# Nanobody substitutions against a Phocaeicola coprocola glycosyltransferase

Target, a glycosyltransferase family 2 protein from Phocaeicola coprocola: MKLSIIVPMCNSEKYIRTCLDSLVKQDLCIDDYEIIIINYGSSDNSEEIVKEYMKQYPQILLYSQENGGQSKARNKGISLARGQYVCLVHSPYN

Starting nanobody, numbered sequentially rather than by an antibody scheme: QVQLQESGGGLVQAGDSLRLSCAASGRISSTNPMGWFRQAPGKEREFVAASGWKTYYADSVKGRFTISRNNAKNTVYLQMNSLKPEDTAVYYCVAADYTIYGRGYRPSDFPYWGQGTQVTVSS

Co-folded model of the target and the binder:
């Protein structure tokens, strides 16, 4: 596992498809990277959109927790990361 | 903070059954995973089974072990049938306070661990 991509997500239904489309096009083997989505209390379609992508992209991992803020979600994602390198994705809509 | 208490371990003969129980001190939502890892002497911890959004089994126990859950009691059970000497291990109850979607569980996915209960299967 070379790369872990951390994506904190809350109420991001208008953004998350574009984000995931760009993230799944990494120039790495599927076993060399992971996309860790930390859903923290979305009330829109964000979670369902991610679940749709997970059907085709097994490198996408989804963790859903109550809304404790973006920093807690980011820290949870870092604690779950297995990659030699960690990349943090910041949502412009939170 | 969730505390986990295992029970039901012991010494049995190959082919026997055991039932492990694990009670949680705090409420765990039905989609938040509760499950079991095990560690044999000299080996790393390995996933056994978990019940949460979906139920998963390790290939080595599928068809022999059954996980079940009483959400009202915050308790998870592991029915272990057709036990083999290679099932000998310390069995740890595990839980998370978030829902995990996707493939396979790892030890790092679980913030809460019990103290473990010994299962010994003699031939």
């Amino acid at each position: 596992m070379k790369l872990s991509i951390i994506v904190p997500m809350c109420n991001s239904e208008k953004y998350i498809r574009t984000c995931l489309d760009s993230l799944v096009k990494q120039d790495l083997c599927i076993d060399d990277y992971e996309i860790i989505i930390i859903n923290y209390g979305s009330s829109d379609n964000s979670e369902e959109i991610v679940k749709e992508y997970m059907k085709q992209y097994p490198q996408i991992l989804l963790y859903s927790q109550e809304n404790g803020g973006q920093s807690k979600a980011r820290n949870k994602g870092i604690s779950l990361a297995r990659g030699q390198y960690v990349c943090l994705v910041h949502s412009p809509y939170n | 903070q969730v505390q986990l208490q295992e029970s039901g371990g012991g010494l049995v003969q190959a082919g026997d059954s055991l039932r492990l129980s694990c009670a949680a001190s705090g409420r765990i939502s039905s989609t938040n995973p509760m499950g079991w890892f095990r560690q044999a002497p000299g080996k790393e911890r390995e996933f056994v089974a978990a019940s949460g959004w979906k139920t998963y089994y390790a290939d080595s126990v599928k068809g022999r072990f059954t996980i079940s859950r009483n959400n009202a009691k915050n308790t998870v059970y592991l029915q272990m049938n057709s036990l083999k000497p290679e099932d000998t291990a310390v069995y740890y109850c595990v839980a998370a306070d978030y829902t995990i979607y996707g493939r396979g569980y790892r030890p790092s996915d679980f913030p809460y661990w019990g103290q473990g209960t010994q299962v010994t299967v003699s031939s």

All structures and binding effects here are computed predictions, not measurements.

## T99Y/Y101R

Is T99Y/Y101R worse at binding than the reference, the best design so far (here, the starting nanobody)?

Prediction: Yes, worse. In the binder's CDR3 loop, T99 and Y101 form backbone hydrogen bonds with target strand residues S64 and L62, respectively. Y101 also packs against L62 and the target helix bearing E47, K51 and M54. The mutant has no reliable pose, and neither substitution can be blamed individually.

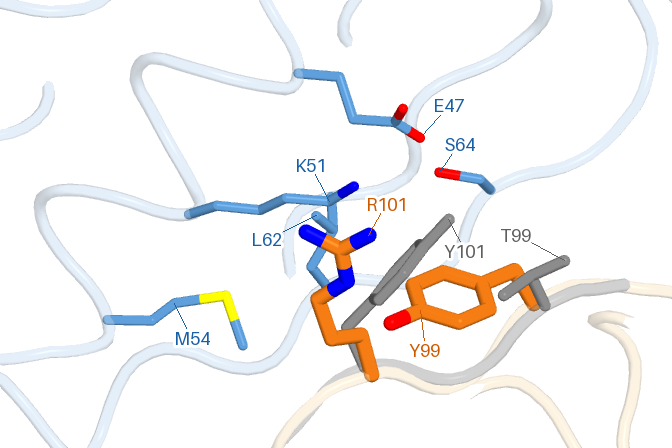
T99Y/Y101R laid onto the reference pose near target E47, K51, M54, L62 and S64, with old side chains gray, new ones orange and target residues blue. In every panel, a dashed line is a polar contact in that particular model; some don't hold up in repeat predictions, and the text doesn't count them.

## I100L/R106E

Would I100L/R106E tighten or loosen the grip on the target?

Prediction: Loosen it. In CDR3, I100 rests against target Y63, while R106 forms a salt bridge with target E34 and packs against target R82 despite their like charges. The mutant cannot be placed with confidence. Glutamate might suit R82 but repel E34, and leucine's different branching could also matter.

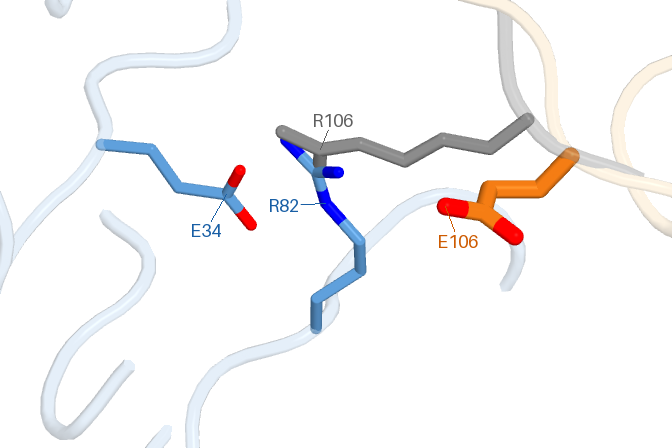
R106E beside target E34 and R82.

## R106Q

Does the R106Q mutant gain or lose affinity for the target?

Prediction: It loses affinity, and its pose is uncertain. Neutral glutamine removes the charge conflict with target R82 but cannot form a salt bridge with target E34. This suggests that arginine's favorable contacts outweigh the repulsion in the starting design.

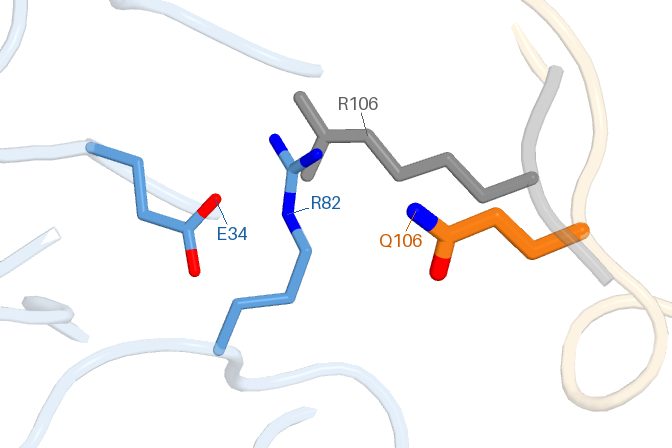
R106Q beside target E34 and R82.

## Y98D

What does Y98D do to the binder's affinity for the target?

Prediction: Lowers it. Y98 in CDR3 packs against target Y63, Q65 and K76, between a strand and a helix. No dependable pose emerges with aspartate. Although it could in principle pair with K76, it is probably too short and polar to replace that packing.

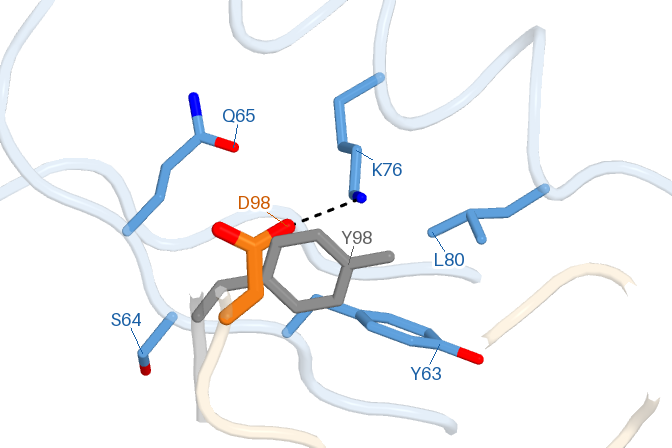
Y98D near target Y63, Q65 and K76.

## D109F

Does D109F bind less well than the reference?

Prediction: Yes, less well. D109 in CDR3 hydrogen-bonds to target Y63 and packs against it. With phenylalanine, the model settles on no clear arrangement. A plausible reason is that the ring offers no oxygen to accept that hydrogen bond.

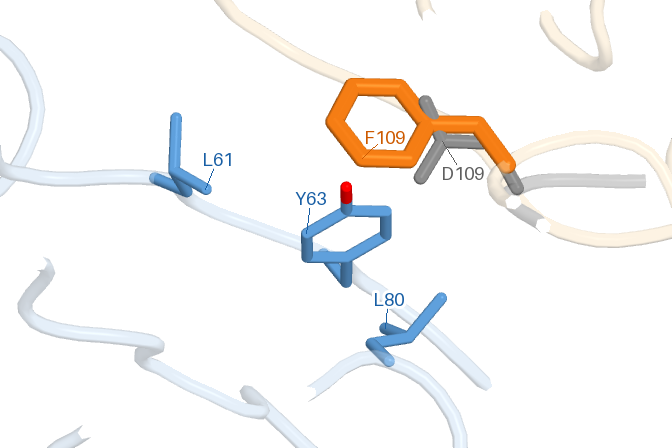
D109F near target L61, Y63 and L80.

## I100T/R103F

Would I100T/R103F strengthen or weaken the hold on the target?

Prediction: Weaken it. I100 lies against target Y63, whereas R103, also in CDR3, has no consistent partner. The mutant's placement is unresolved. Threonine offers Y63 less nonpolar surface, but an effect of phenylalanine on the loop cannot be excluded.

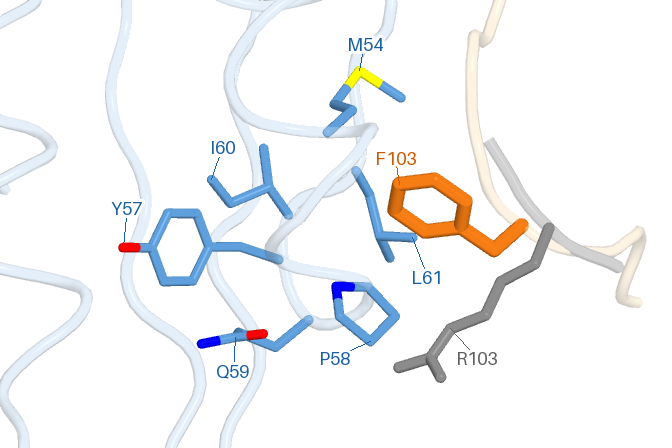
R103F laid onto the reference pose near target M54, Y57, P58 and L61.

## Y101L

Is affinity gained or lost with Y101L?

Prediction: It is lost, and no trustworthy pose remains. Leucine is hydrophobic but lacks tyrosine's reach, flat ring and hydroxyl. It probably cannot span the space between target L62 and the helix residues E47, K51 and M54.

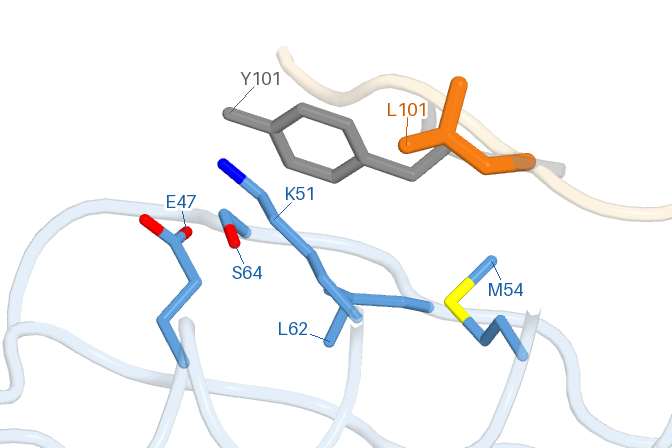
Y101L laid onto the reference pose near target E47, K51, M54 and L62.

## Y101E

How does Y101E affect affinity for the target?

Prediction: It lowers affinity and leaves the binding mode uncertain. Target K51 offers glutamate a possible partner, but target E47 carries a like charge. Losing the ring that packs against both probably costs more than a charge pair could repay.

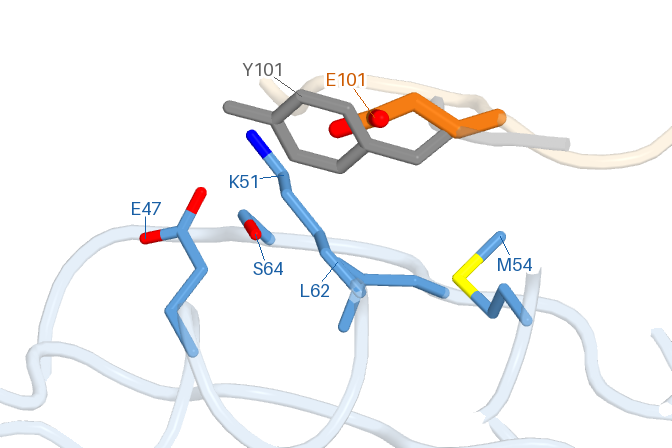
Y101E among target E47, K51, M54 and L62.

## G102E/R106G

Is G102E/R106G a poorer binder than the reference?

Prediction: Yes, poorer. G102 in CDR3 only grazes target M54, while R106 reaches target E34 and R82. The mutant yields no convincing pose. Removing arginine's side chain may be responsible, but replacing a flexible glycine could also strain the loop.

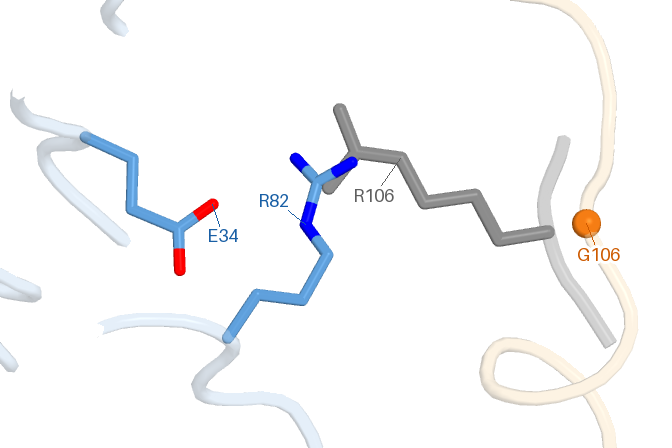
R106G beside target E34 and R82.

## D109W

Would D109W tighten or loosen the grip?

Prediction: Loosen it, with no well-defined pose. Tryptophan adds bulk and removes the carboxylate that hydrogen-bonds to target Y63. Together with D109F, this suggests that aromatic surface is a poor substitute for an acceptor here.

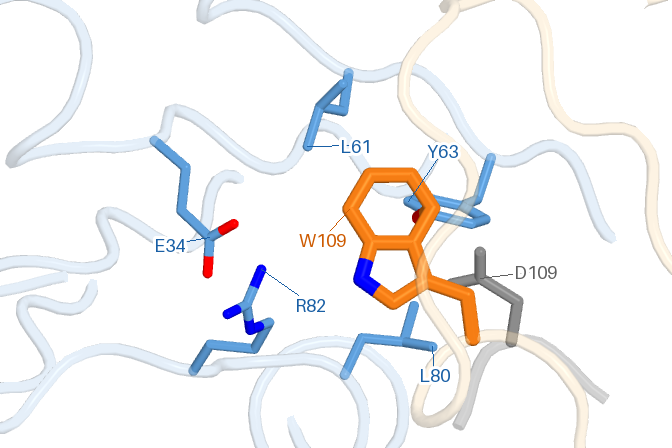
D109W near target L61, Y63, L80 and R82.

## Y101H/R106N

Does the Y101H/R106N mutant gain or lose affinity?

Prediction: It loses affinity, and the model cannot position it reliably. Histidine offers a smaller ring than tyrosine to target E47, K51, M54 and L62. Asparagine gives up the salt bridge with target E34. Either change could account for the decline.

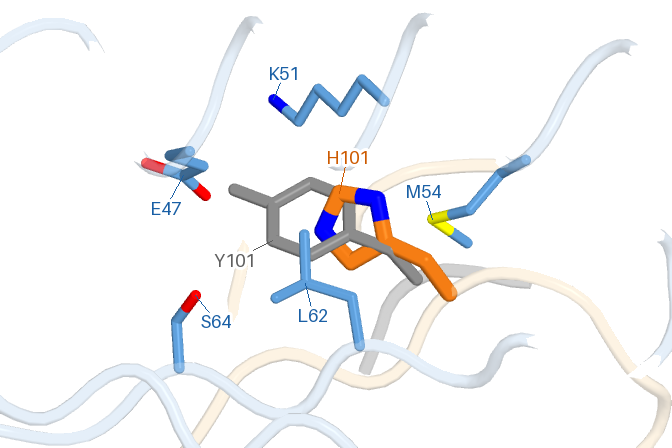
Y101H among target E47, K51, M54 and L62.

## R106P/D109W

What does R106P/D109W do to affinity?

Prediction: Lowers it, again without a secure pose. The side chains that bond to target E34 and Y63 are both replaced, and proline constrains the loop's backbone. D109W is already unfavorable alone, so proline's own effect is unclear.

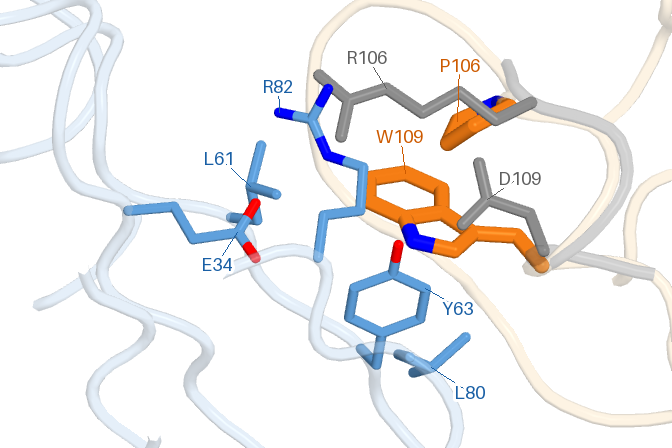
R106P/D109W laid onto the reference pose near target E34, Y63, L80 and R82.

## I100P/Y101F

Is I100P/Y101F worse at binding than the reference?

Prediction: Yes, worse, and its placement is in doubt. Proline replaces the isoleucine against target Y63 and may distort the backbone between the bonds to target S64 and L62. Phenylalanine keeps the ring at 101 but drops the hydroxyl, a loss this pair cannot assess separately.

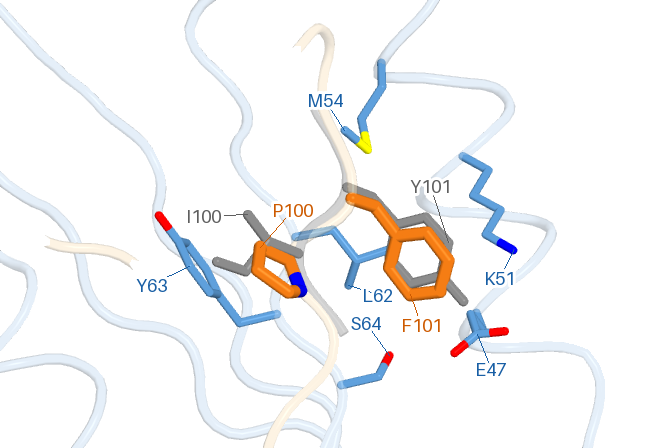
I100P/Y101F near target E47, K51, L62, Y63 and S64.

## Y56E/D109E

Would Y56E/D109E tighten or loosen the grip on the target?

Prediction: Tighten it greatly. E109 keeps the hydrogen bond and packing with target Y63 and adds packing against L80 on a target helix. Its extra methylene plausibly extends its reach while preserving the acceptor. Position 56, in CDR2, has no steady contact before or after, but the credit cannot be divided without single substitutions. This mutant becomes the reference.

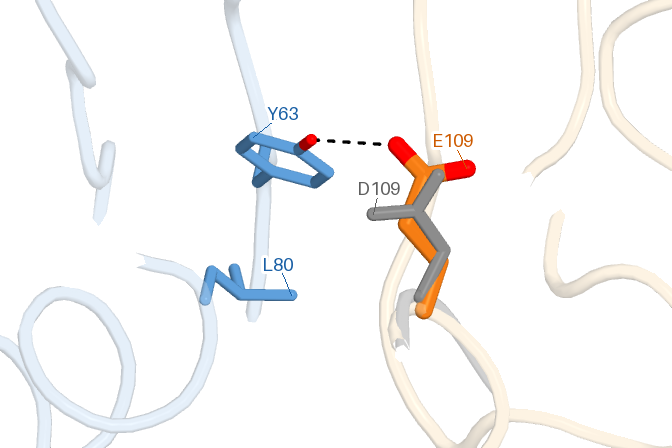
D109E beside target Y63 and L80.

## Y101E

With Y56E/D109E in place, does Y101E gain or lose affinity?

Prediction: It loses a great deal. In this reference, Y101 hydrogen-bonds to target E47 and packs against E47, K51 and L62. E101 forms a salt bridge with K51 and keeps the backbone bond and packing with L62, but gives up the other contacts.

The pose also shifts. Binder Y98 leaves target Q65 and K76, and binder T99 loses its backbone bond with target S64. Binder R103 picks up target E34, L61 and the L80 backbone, apparently without compensating. Tyrosine seems to help seat the whole loop.

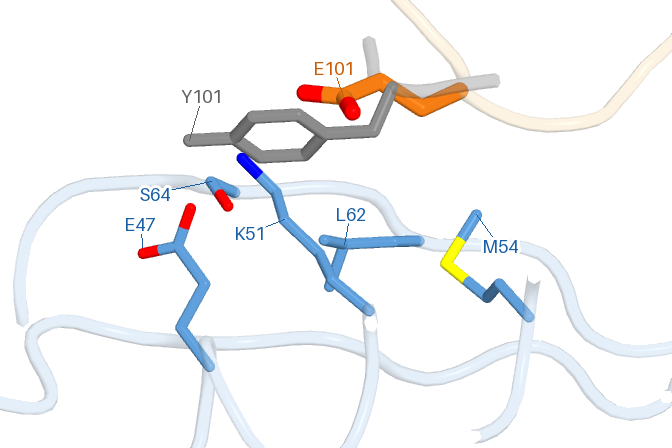
Y101E near target E47, K51, L62 and S64.

## Y101Q/S108H

What does Y101Q/S108H do to the binder's affinity?

Prediction: Lowers it. Q101 keeps the hydrogen bond to target E47 and both contacts with L62, but no longer packs against E47 or K51. In CDR3, S108 only brushes target L80, whereas H108 hydrogen-bonds to its backbone and packs against L80 and R82.

Elsewhere, binder T99 gains packing on target S64 and binder R103 bonds to the target P58 backbone, while binder Y98 and R106 lose packing on target Q65 and R82, respectively. The missing ring is a likely cause, though histidine may contribute.

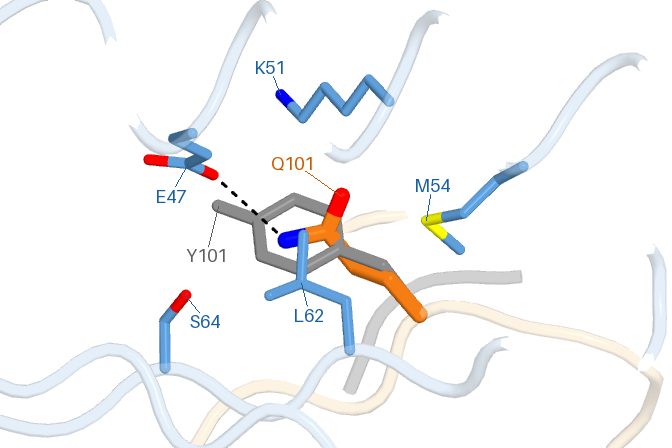
Y101Q near target E47, K51 and L62.

## Y98L

Does Y98L bind less well than the reference?

Prediction: No, it binds better. Leucine packs against the same target residues as tyrosine: Y63, Q65 and K76. Binder Y101 gains packing on target S64, and binder R106 gains a hydrogen bond to the target L80 backbone. A compact hydrophobic side chain may let the loop settle while preserving the packing that aspartate probably lacks. Y98L joins Y56E/D109E in the reference.

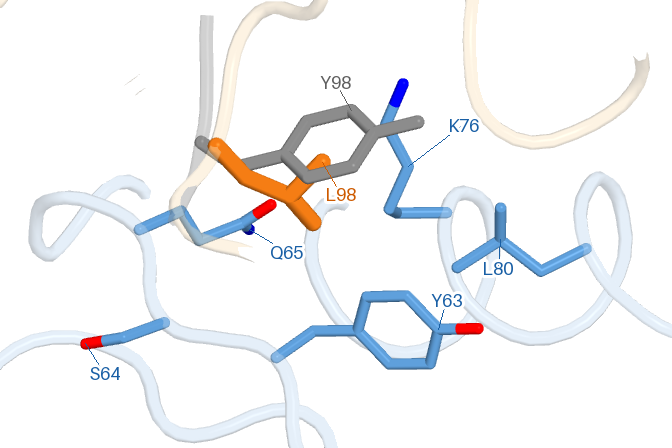
Y98L against target Y63, Q65 and K76.

## W53Y/S108N

Would W53Y/S108N strengthen or weaken the hold on the target?

Prediction: Strengthen it. In CDR2, W53 has no stable contact, and Y53 only just reaches target K51. N108 turns serine's glancing contact with target L80 into a hydrogen bond to its backbone, and binder Y101 gains packing on target Y63. Asparagine's longer side chain may suit that backbone, but neither substitution is tested alone, and H108 makes a similar bond in a less favorable mutant. Both substitutions are kept.

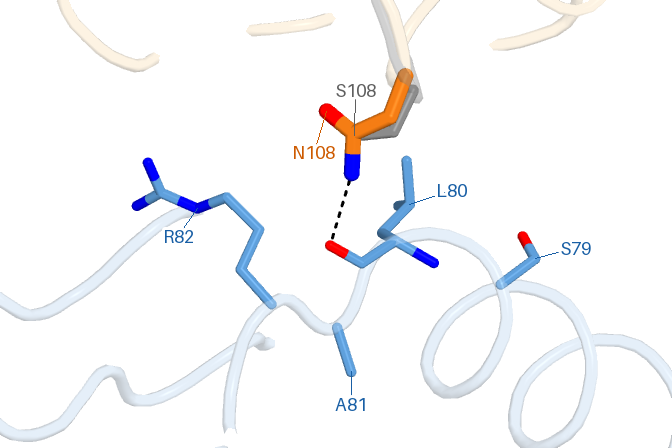
S108N near target S79, L80, A81 and R82.

## What this target wants from a binder

The best design carries W53Y/Y56E/Y98L/S108N/D109E and is predicted to bind far better than the starting nanobody, with a confidently modelled interface.

Its sequence: QVQLQESGGGLVQAGDSLRLSCAASGRISSTNPMGWFRQAPGKEREFVAASGYKTEYADSVKGRFTISRNNAKNTVYLQMNSLKPEDTAVYYCVAADLTIYGRGYRPNEFPYWGQGTQVTVSS

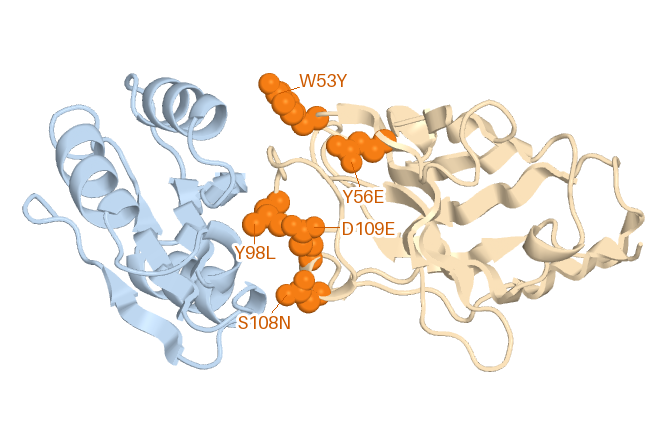
The final complex, with the target pale blue, the binder pale orange and side chains that differ from the start as orange spheres.

The predictions favor a CDR3 that runs along the target's L62–S64 strand, held by backbone hydrogen bonds from binder T99 and Y101. Target Y63 is the hub, contacted by binder L98, I100, Y101 and E109.

At binder position 101, they favor tyrosine, which packs against both strand and helix and hydrogen-bonds to target E47. Position 98 suits a compact hydrophobic residue against target Y63 and K76, with neighboring binder D97 forming a salt bridge to K76. Isoleucine is the safest choice at 100, although its replacements appear only in pairs.

Near target L80, the favored design has a hydrogen-bond donor, asparagine, at binder position 108 and a long acidic side chain, glutamate, at 109. Each arrives alongside a CDR2 substitution whose share is unknown. Arginine remains preferred at 106, though it is varied only in the starting design, and the final model shows it packing on target R82 without the E34 salt bridge.

The predictions argue against aspartate at binder position 98, large aromatics at 109, and trading the ring at 101 for leucine or glutamate, even when that offers a new salt bridge.